How does an antibody grip a site that mixes greasy side chains, positive charges and the exposed backbone of a strand? Each calls for different chemistry, all within reach of a few loops. That is the problem posed by BH2962, a protein from Halalkalibacterium halodurans.

The target sequence: MRQLEIIQRWIDENQLVVISLLEDDRKVIGRILHYDSKNRACLVYDDDGKSVHHLALTEIQSIKRTDGMKKGG

Our starting antibody Fv: VH: EVQLVESGGGLVQPGGSLRLSCAASEFTISSYDMSWVRQAPGKGLEWVSVITELVLILYADSVKGRFTISRDSSKNTLYLQMNSLRAEDTAVYYCARNLTEDGGGYWGQGTLVTVSS VL: DIQMTQPPSPLFASVGDRVTITCRASQSVKDELAWYQQKPGKAPKLLIYKASTLESGVPSRFSGSGSETEFTLTISSLQPDDFATYYCQQDYSETITFGQGTKVEIK

Every structure and outcome here is a computer prediction, and none is measured. Numbering runs sequentially along each chain, and residues without a heavy-chain or light-chain label are the target's.

At the start, heavy-chain CDR-H2 lies between a helix carrying Q3, I6, I7 and W10 and a strand around I63, while the light chain meets M1, R2, R9 and R65. A script makes replacements in the best design so far, which we call the template. Only an improvement is carried forward.

## Variant 1

Bottom line on heavy-chain T52->I with L58->F: poorer predicted binding. In the template, the threonine hydrogen-bonds to Q3 and the leucine rests against M1 and W10. Isoleucine has no hydroxyl and phenylalanine needs more room, but with no reliable pose we cannot say which matters.

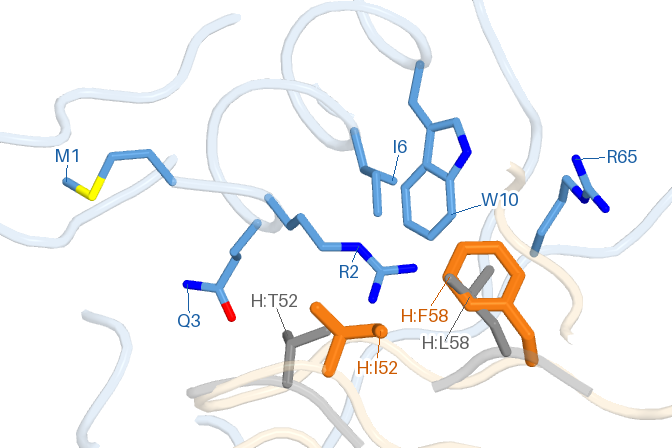
Heavy-chain T52->I and L58->F near M1, Q3 and W10, with old side chains gray, new ones orange and target residues blue. Throughout, dashed lines are the polar contacts of just the one model drawn; the text counts only contacts that most of the models share.

## Variant 2

Heavy-chain L54->Y with light-chain E94->D leaves the modelled hold on the target looser. The tyrosine keeps most of the leucine's contacts but loses I7. The aspartate still forms salt bridges with R9 and R65, yet drops the hydrogen bond to W10, perhaps because it is one carbon shorter.

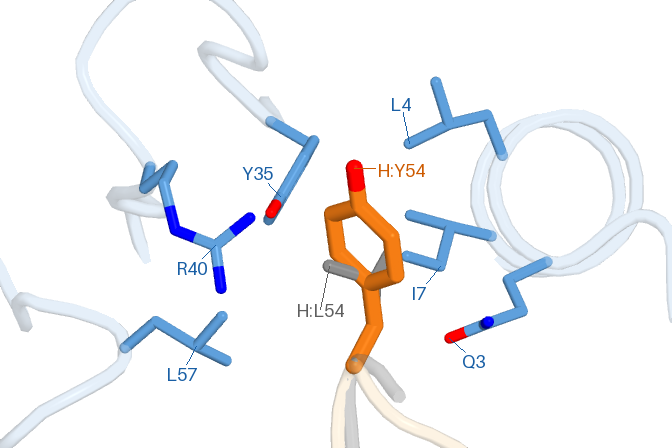
Heavy-chain L54->Y among Q3, L4, I7, Y35 and L57.

## Variant 3

Heavy-chain L58->K with Y59->G is a predicted loss for binding. The lysine leaves the leucine's partners, M1 and W10, for I6, and the glycine gives up a glancing contact with K64. A charge may suit this nonpolar patch poorly, though glycine could also loosen the loop.

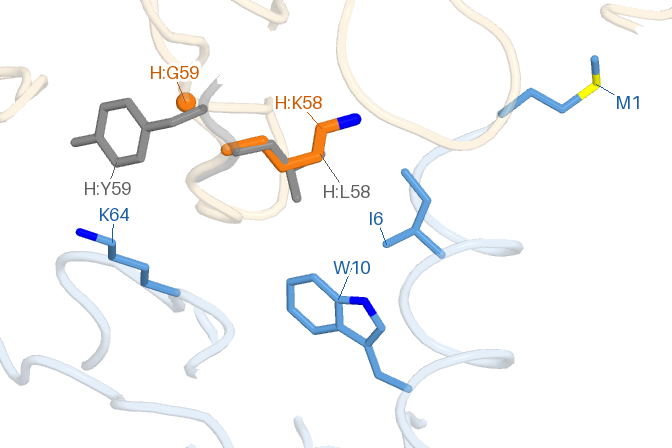
Heavy-chain L58->K and Y59->G with M1, I6, W10 and K64.

## Variant 4

Against the template, the variant with heavy-chain L56->K and light-chain D31->N is predicted to be much the weaker binder. No dependable pose emerges. The aspartate has no lasting target contact, whereas the leucine nestles among Q3, I6, I7, W10 and I63, so I suspect the cost of burying a charge.

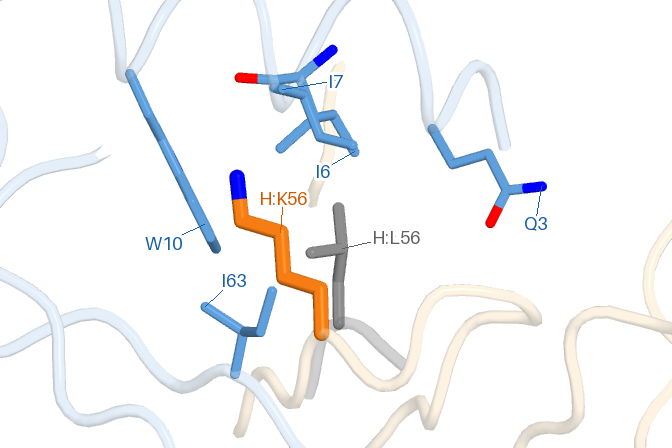
Heavy-chain L56->K, laid onto the template's pose, among I6, I7, W10 and I63.

## Variant 5

With heavy-chain L56->Y and light-chain E32->L, computed affinity decreases sharply. The pose is again uncertain. Tyrosine may crowd the leucine's pocket, while removing the glutamate forfeits a salt bridge to R2. This pairing cannot separate the two.

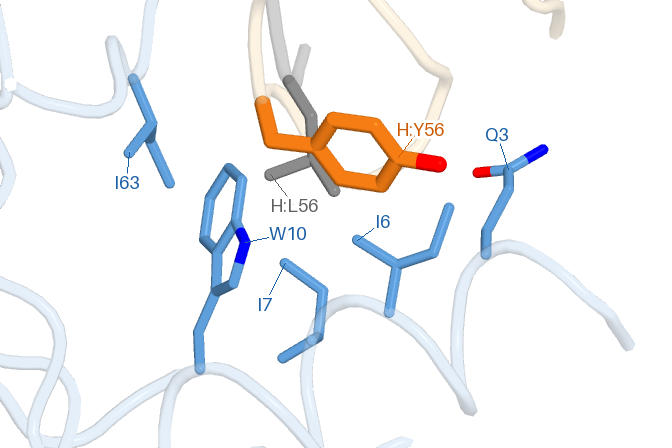
Heavy-chain L56->Y among I6, I7, W10 and I63.

## Variant 6

Heavy-chain T28->S with E53->T strengthens predicted binding, and this becomes the template. Heavy-chain 28 makes no steady contact either way. Heavy-chain 53 trades a salt bridge with R40 for side-chain and backbone hydrogen bonds to Q3. That trade is the likelier cause, since an exposed salt bridge often earns little in water.

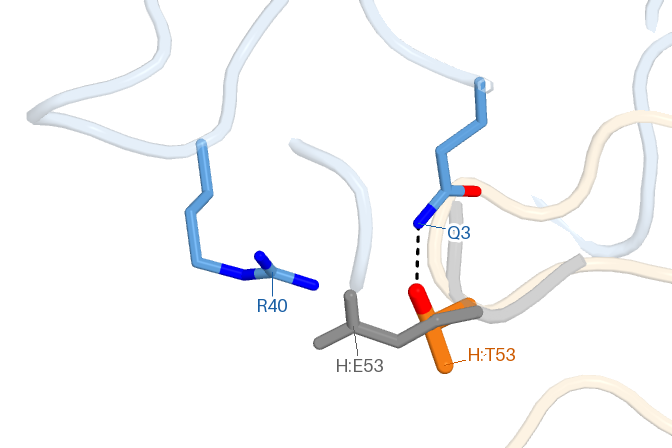
Heavy-chain E53->T with Q3 and R40.

## Variant 7

Bottom line on heavy-chain I57->N with light-chain Y92->Q: poorer computed binding. The asparagine preserves backbone pairing with I63 but loses the isoleucine's packing against S62 and K64. The glutamine only grazes R2, which the tyrosine both packs against and holds by a backbone hydrogen bond. Either loss could be responsible.

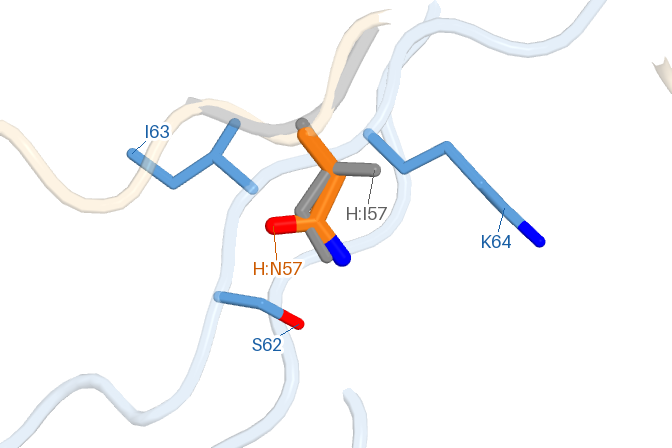
Heavy-chain I57->N beside S62, I63 and K64.

## Variant 8

Heavy-chain L54->V with I57->L loosens the predicted grip. The smaller valine picks up I7 but lets go of L4 and Y35, and the new leucine keeps S62 but misses K64. Even among hydrophobic residues, shape seems to count.

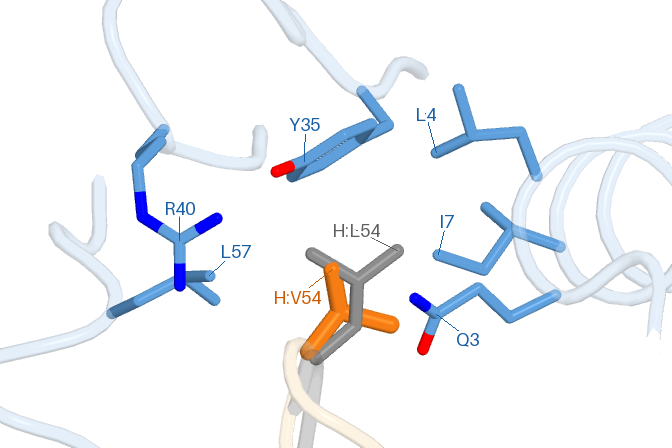
Heavy-chain L54->V among Q3, L4, I7, Y35 and L57.

## Variant 9

Heavy-chain I57->E is a predicted gain for binding, so we carry it forward. Glutamate retains the backbone pairing with I63 and the packing on S62 and K64, then adds a hydrogen bond to S62. Heavy-chain D33 also gains one to Q3. The negative charge may suit the neighbourhood of K64, although no salt bridge appears.

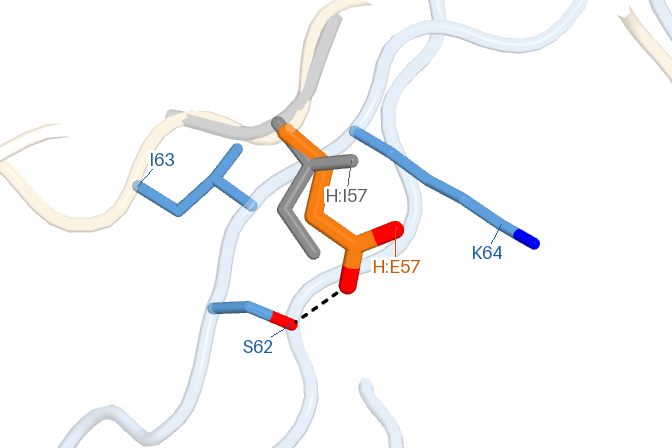
Heavy-chain I57->E beside S62, I63 and K64.

## Variant 10

The variant with heavy-chain L56->F and E57->Q probably binds far more weakly than the template, by our prediction. It has no trustworthy pose. A rigid ring may fit badly between I6, I7, W10 and I63, and glutamine removes the charge beside K64.

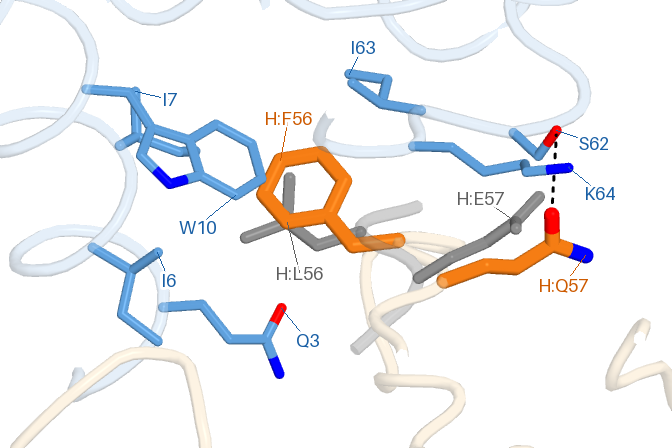
Heavy-chain L56->F and E57->Q with I7, W10, S62, I63 and K64.

## Variant 11

With heavy-chain L99->Y and light-chain E32->Y, modelled affinity increases, and both enter the template. By now the light-chain glutamate only brushes R2, whereas its tyrosine successor lies against both M1 and R2. Heavy-chain V50 also regains M1. Better coverage of the target's N-terminus is a plausible explanation. Heavy-chain 99, in CDR-H3, has no steady contact before or after, though it could help indirectly.

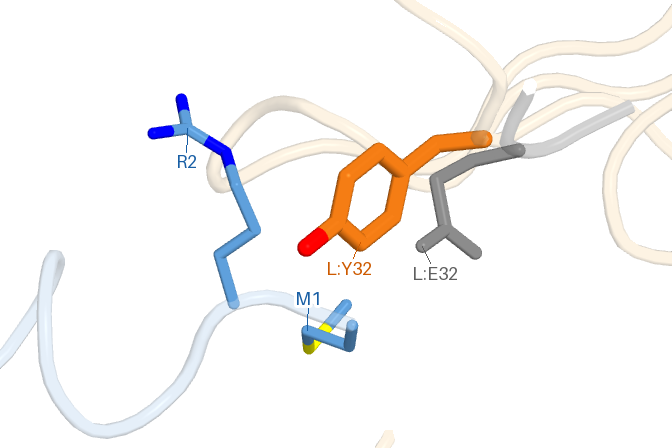
Light-chain E32->Y beside M1 and R2.

## Variant 12

Heavy-chain I51->Y with L56->R greatly weakens predicted binding. No convincing pose is found. The isoleucine only skims Q61 and S62, so the stronger suspect is arginine, which brings bulk and charge to the leucine's hydrophobic pocket.

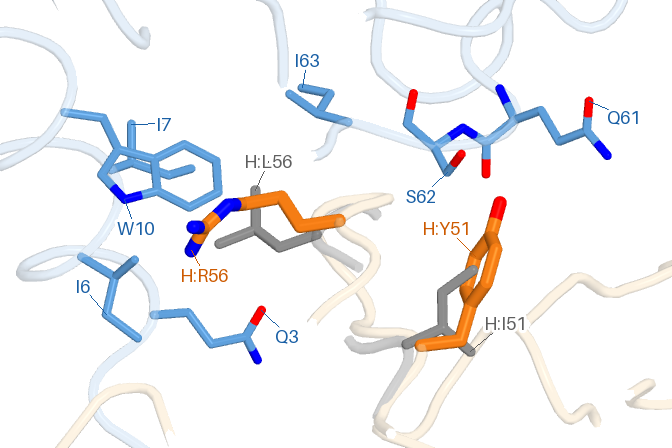
Heavy-chain I51->Y and L56->R, laid onto the template's pose, with I7, W10, Q61, S62 and I63.

## Variant 13

Bottom line on heavy-chain E57->H: far poorer predicted binding. Histidine keeps the packing and the backbone pairing with I63, but the hydrogen bond to S62 goes. So do those from heavy-chain D33 to Q3 and heavy-chain T53 to R40. With just one replacement, we can infer that the carboxylate contributes something packing alone cannot.

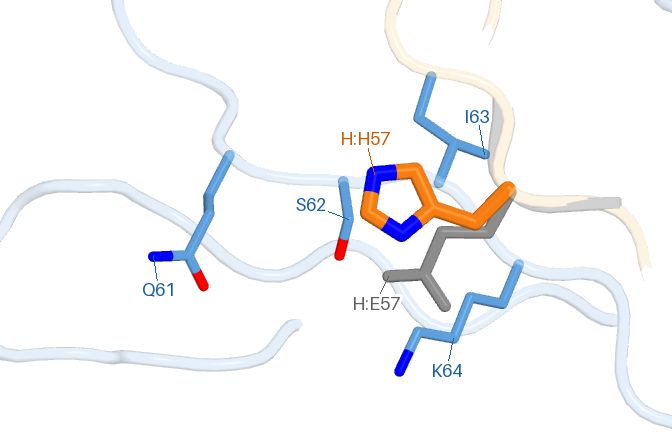
Heavy-chain E57->H beside S62, I63 and K64.

## Variant 14

Heavy-chain L56->Y, on its own, leaves the computed hold much looser. Tyrosine touches all of the leucine's partners and adds Q3, while heavy-chain V55 slips off S62. Those contacts hardly explain so large a drop. Strain from a bulky ring or a poorly satisfied hydroxyl might.

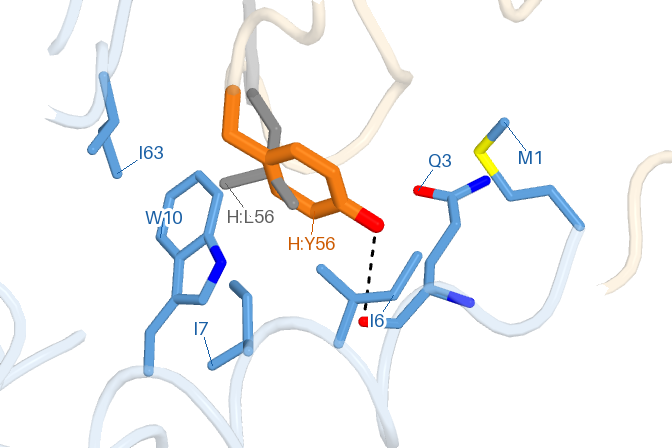
Heavy-chain L56->Y among Q3, I6, I7, W10 and I63.

## Variant 15

Light-chain Y92->Q is a modelled loss for binding. Packing and a backbone hydrogen bond to R2 give way to faint contact with R2 and E5. Light-chain D91 picks up a backbone bond to R2, but heavy-chain contacts with M1 and Q3 fall away. The ring appears to steady this end of the target, which may partly explain variant 7.

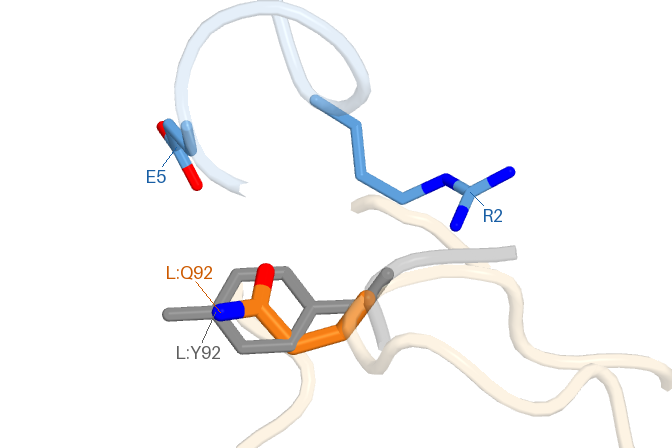
Light-chain Y92->Q with R2 and E5.

## Variant 16

The variant with heavy-chain E57->D and L58->T is expected to bind far more weakly than the template. Its pose is unresolved. Aspartate keeps the charge but may fall short of S62, and threonine offers less nonpolar surface to M1 and W10.

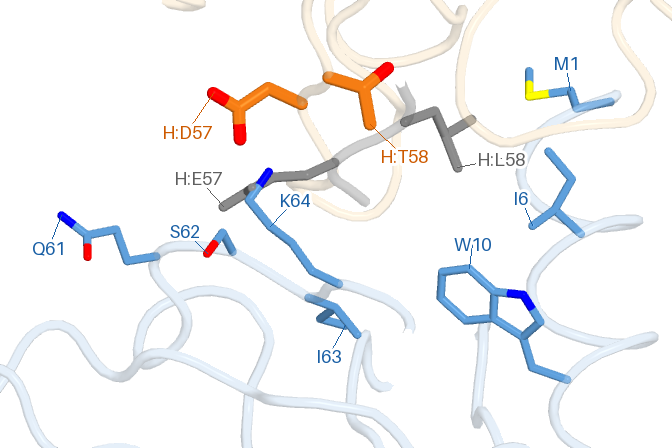
Heavy-chain E57->D and L58->T with M1, W10, S62 and K64.

## Variant 17

With heavy-chain L56->R and light-chain Y92->E, predicted affinity falls steeply. We get no reliable pose. A charge again enters the hydrophobic pocket, and the ring against R2 is removed. Any attraction between the new glutamate and R2 is apparently too little to compensate.

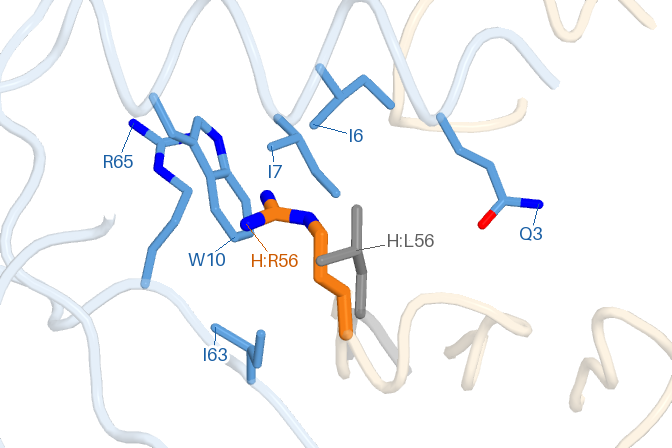
Heavy-chain L56->R, laid onto the template's pose, among I6, I7, W10 and I63.

## Variant 18

Heavy-chain L56->V weakens computed binding, though less than the larger residues tried here. Valine still reaches I7 and W10 but loses I6 and I63, and heavy-chain D33 releases Q3. It seems suitably greasy but too short to span helix and strand.

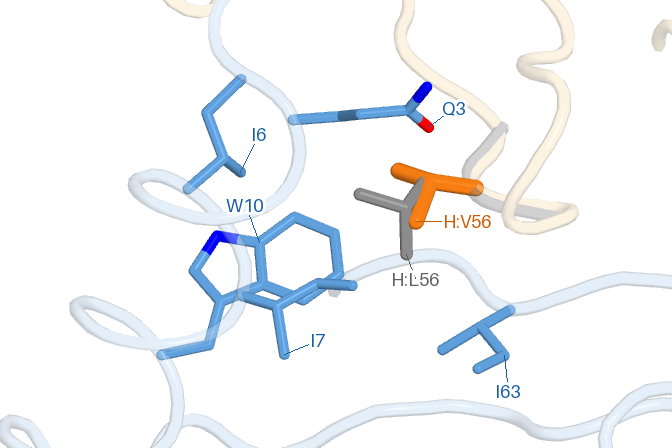
Heavy-chain L56->V among I6, I7, W10 and I63.

## What this target wants

The best design is variant 11, which carries heavy-chain T28->S, E53->T, I57->E and L99->Y, plus light-chain E32->Y. Its modelled interface is confident, and it is predicted to bind far better than the starting antibody.

Its sequence: VH: EVQLVESGGGLVQPGGSLRLSCAASEFSISSYDMSWVRQAPGKGLEWVSVITTLVLELYADSVKGRFTISRDSSKNTLYLQMNSLRAEDTAVYYCARNYTEDGGGYWGQGTLVTVSS VL: DIQMTQPPSPLFASVGDRVTITCRASQSVKDYLAWYQQKPGKAPKLLIYKASTLESGVPSRFSGSGSETEFTLTISSLQPDDFATYYCQQDYSETITFGQGTKVEIK

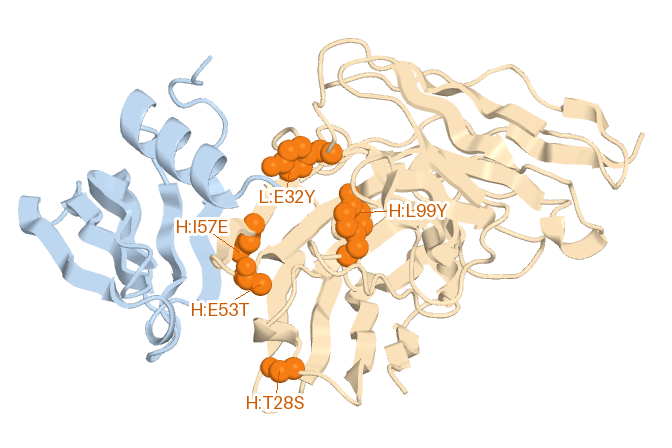
The final complex, with the target pale blue, the binder pale orange and side chains that differ from the start as orange spheres.

The predictions favor a CDR-H2 that pairs its backbone with I63, through heavy-chain V55 and E57, and fits leucine at heavy-chain 56 among I6, I7, W10 and I63. At heavy-chain 57 they favor glutamate, which lies along K64 and hydrogen-bonds to S62. These two positions have the clearest evidence, along with tyrosine at light-chain 92 against R2.

With less certainty, because the replacements come in pairs, they favor leucines at heavy-chain 54 and 58, threonines at heavy-chain 52 and 53 to bond with Q3, and tyrosine at light-chain 32 over M1 and R2. Glutamate at light-chain 94 also looks worth keeping, since it reaches R9, R65 and W10 together.

They argue against shortening the acidic side chains at heavy-chain 57 and light-chain 94, against histidine at heavy-chain 57, and against giving up the ring at light-chain 92. Above all, they disfavor rings, positive charges or a shorter side chain at heavy-chain 56.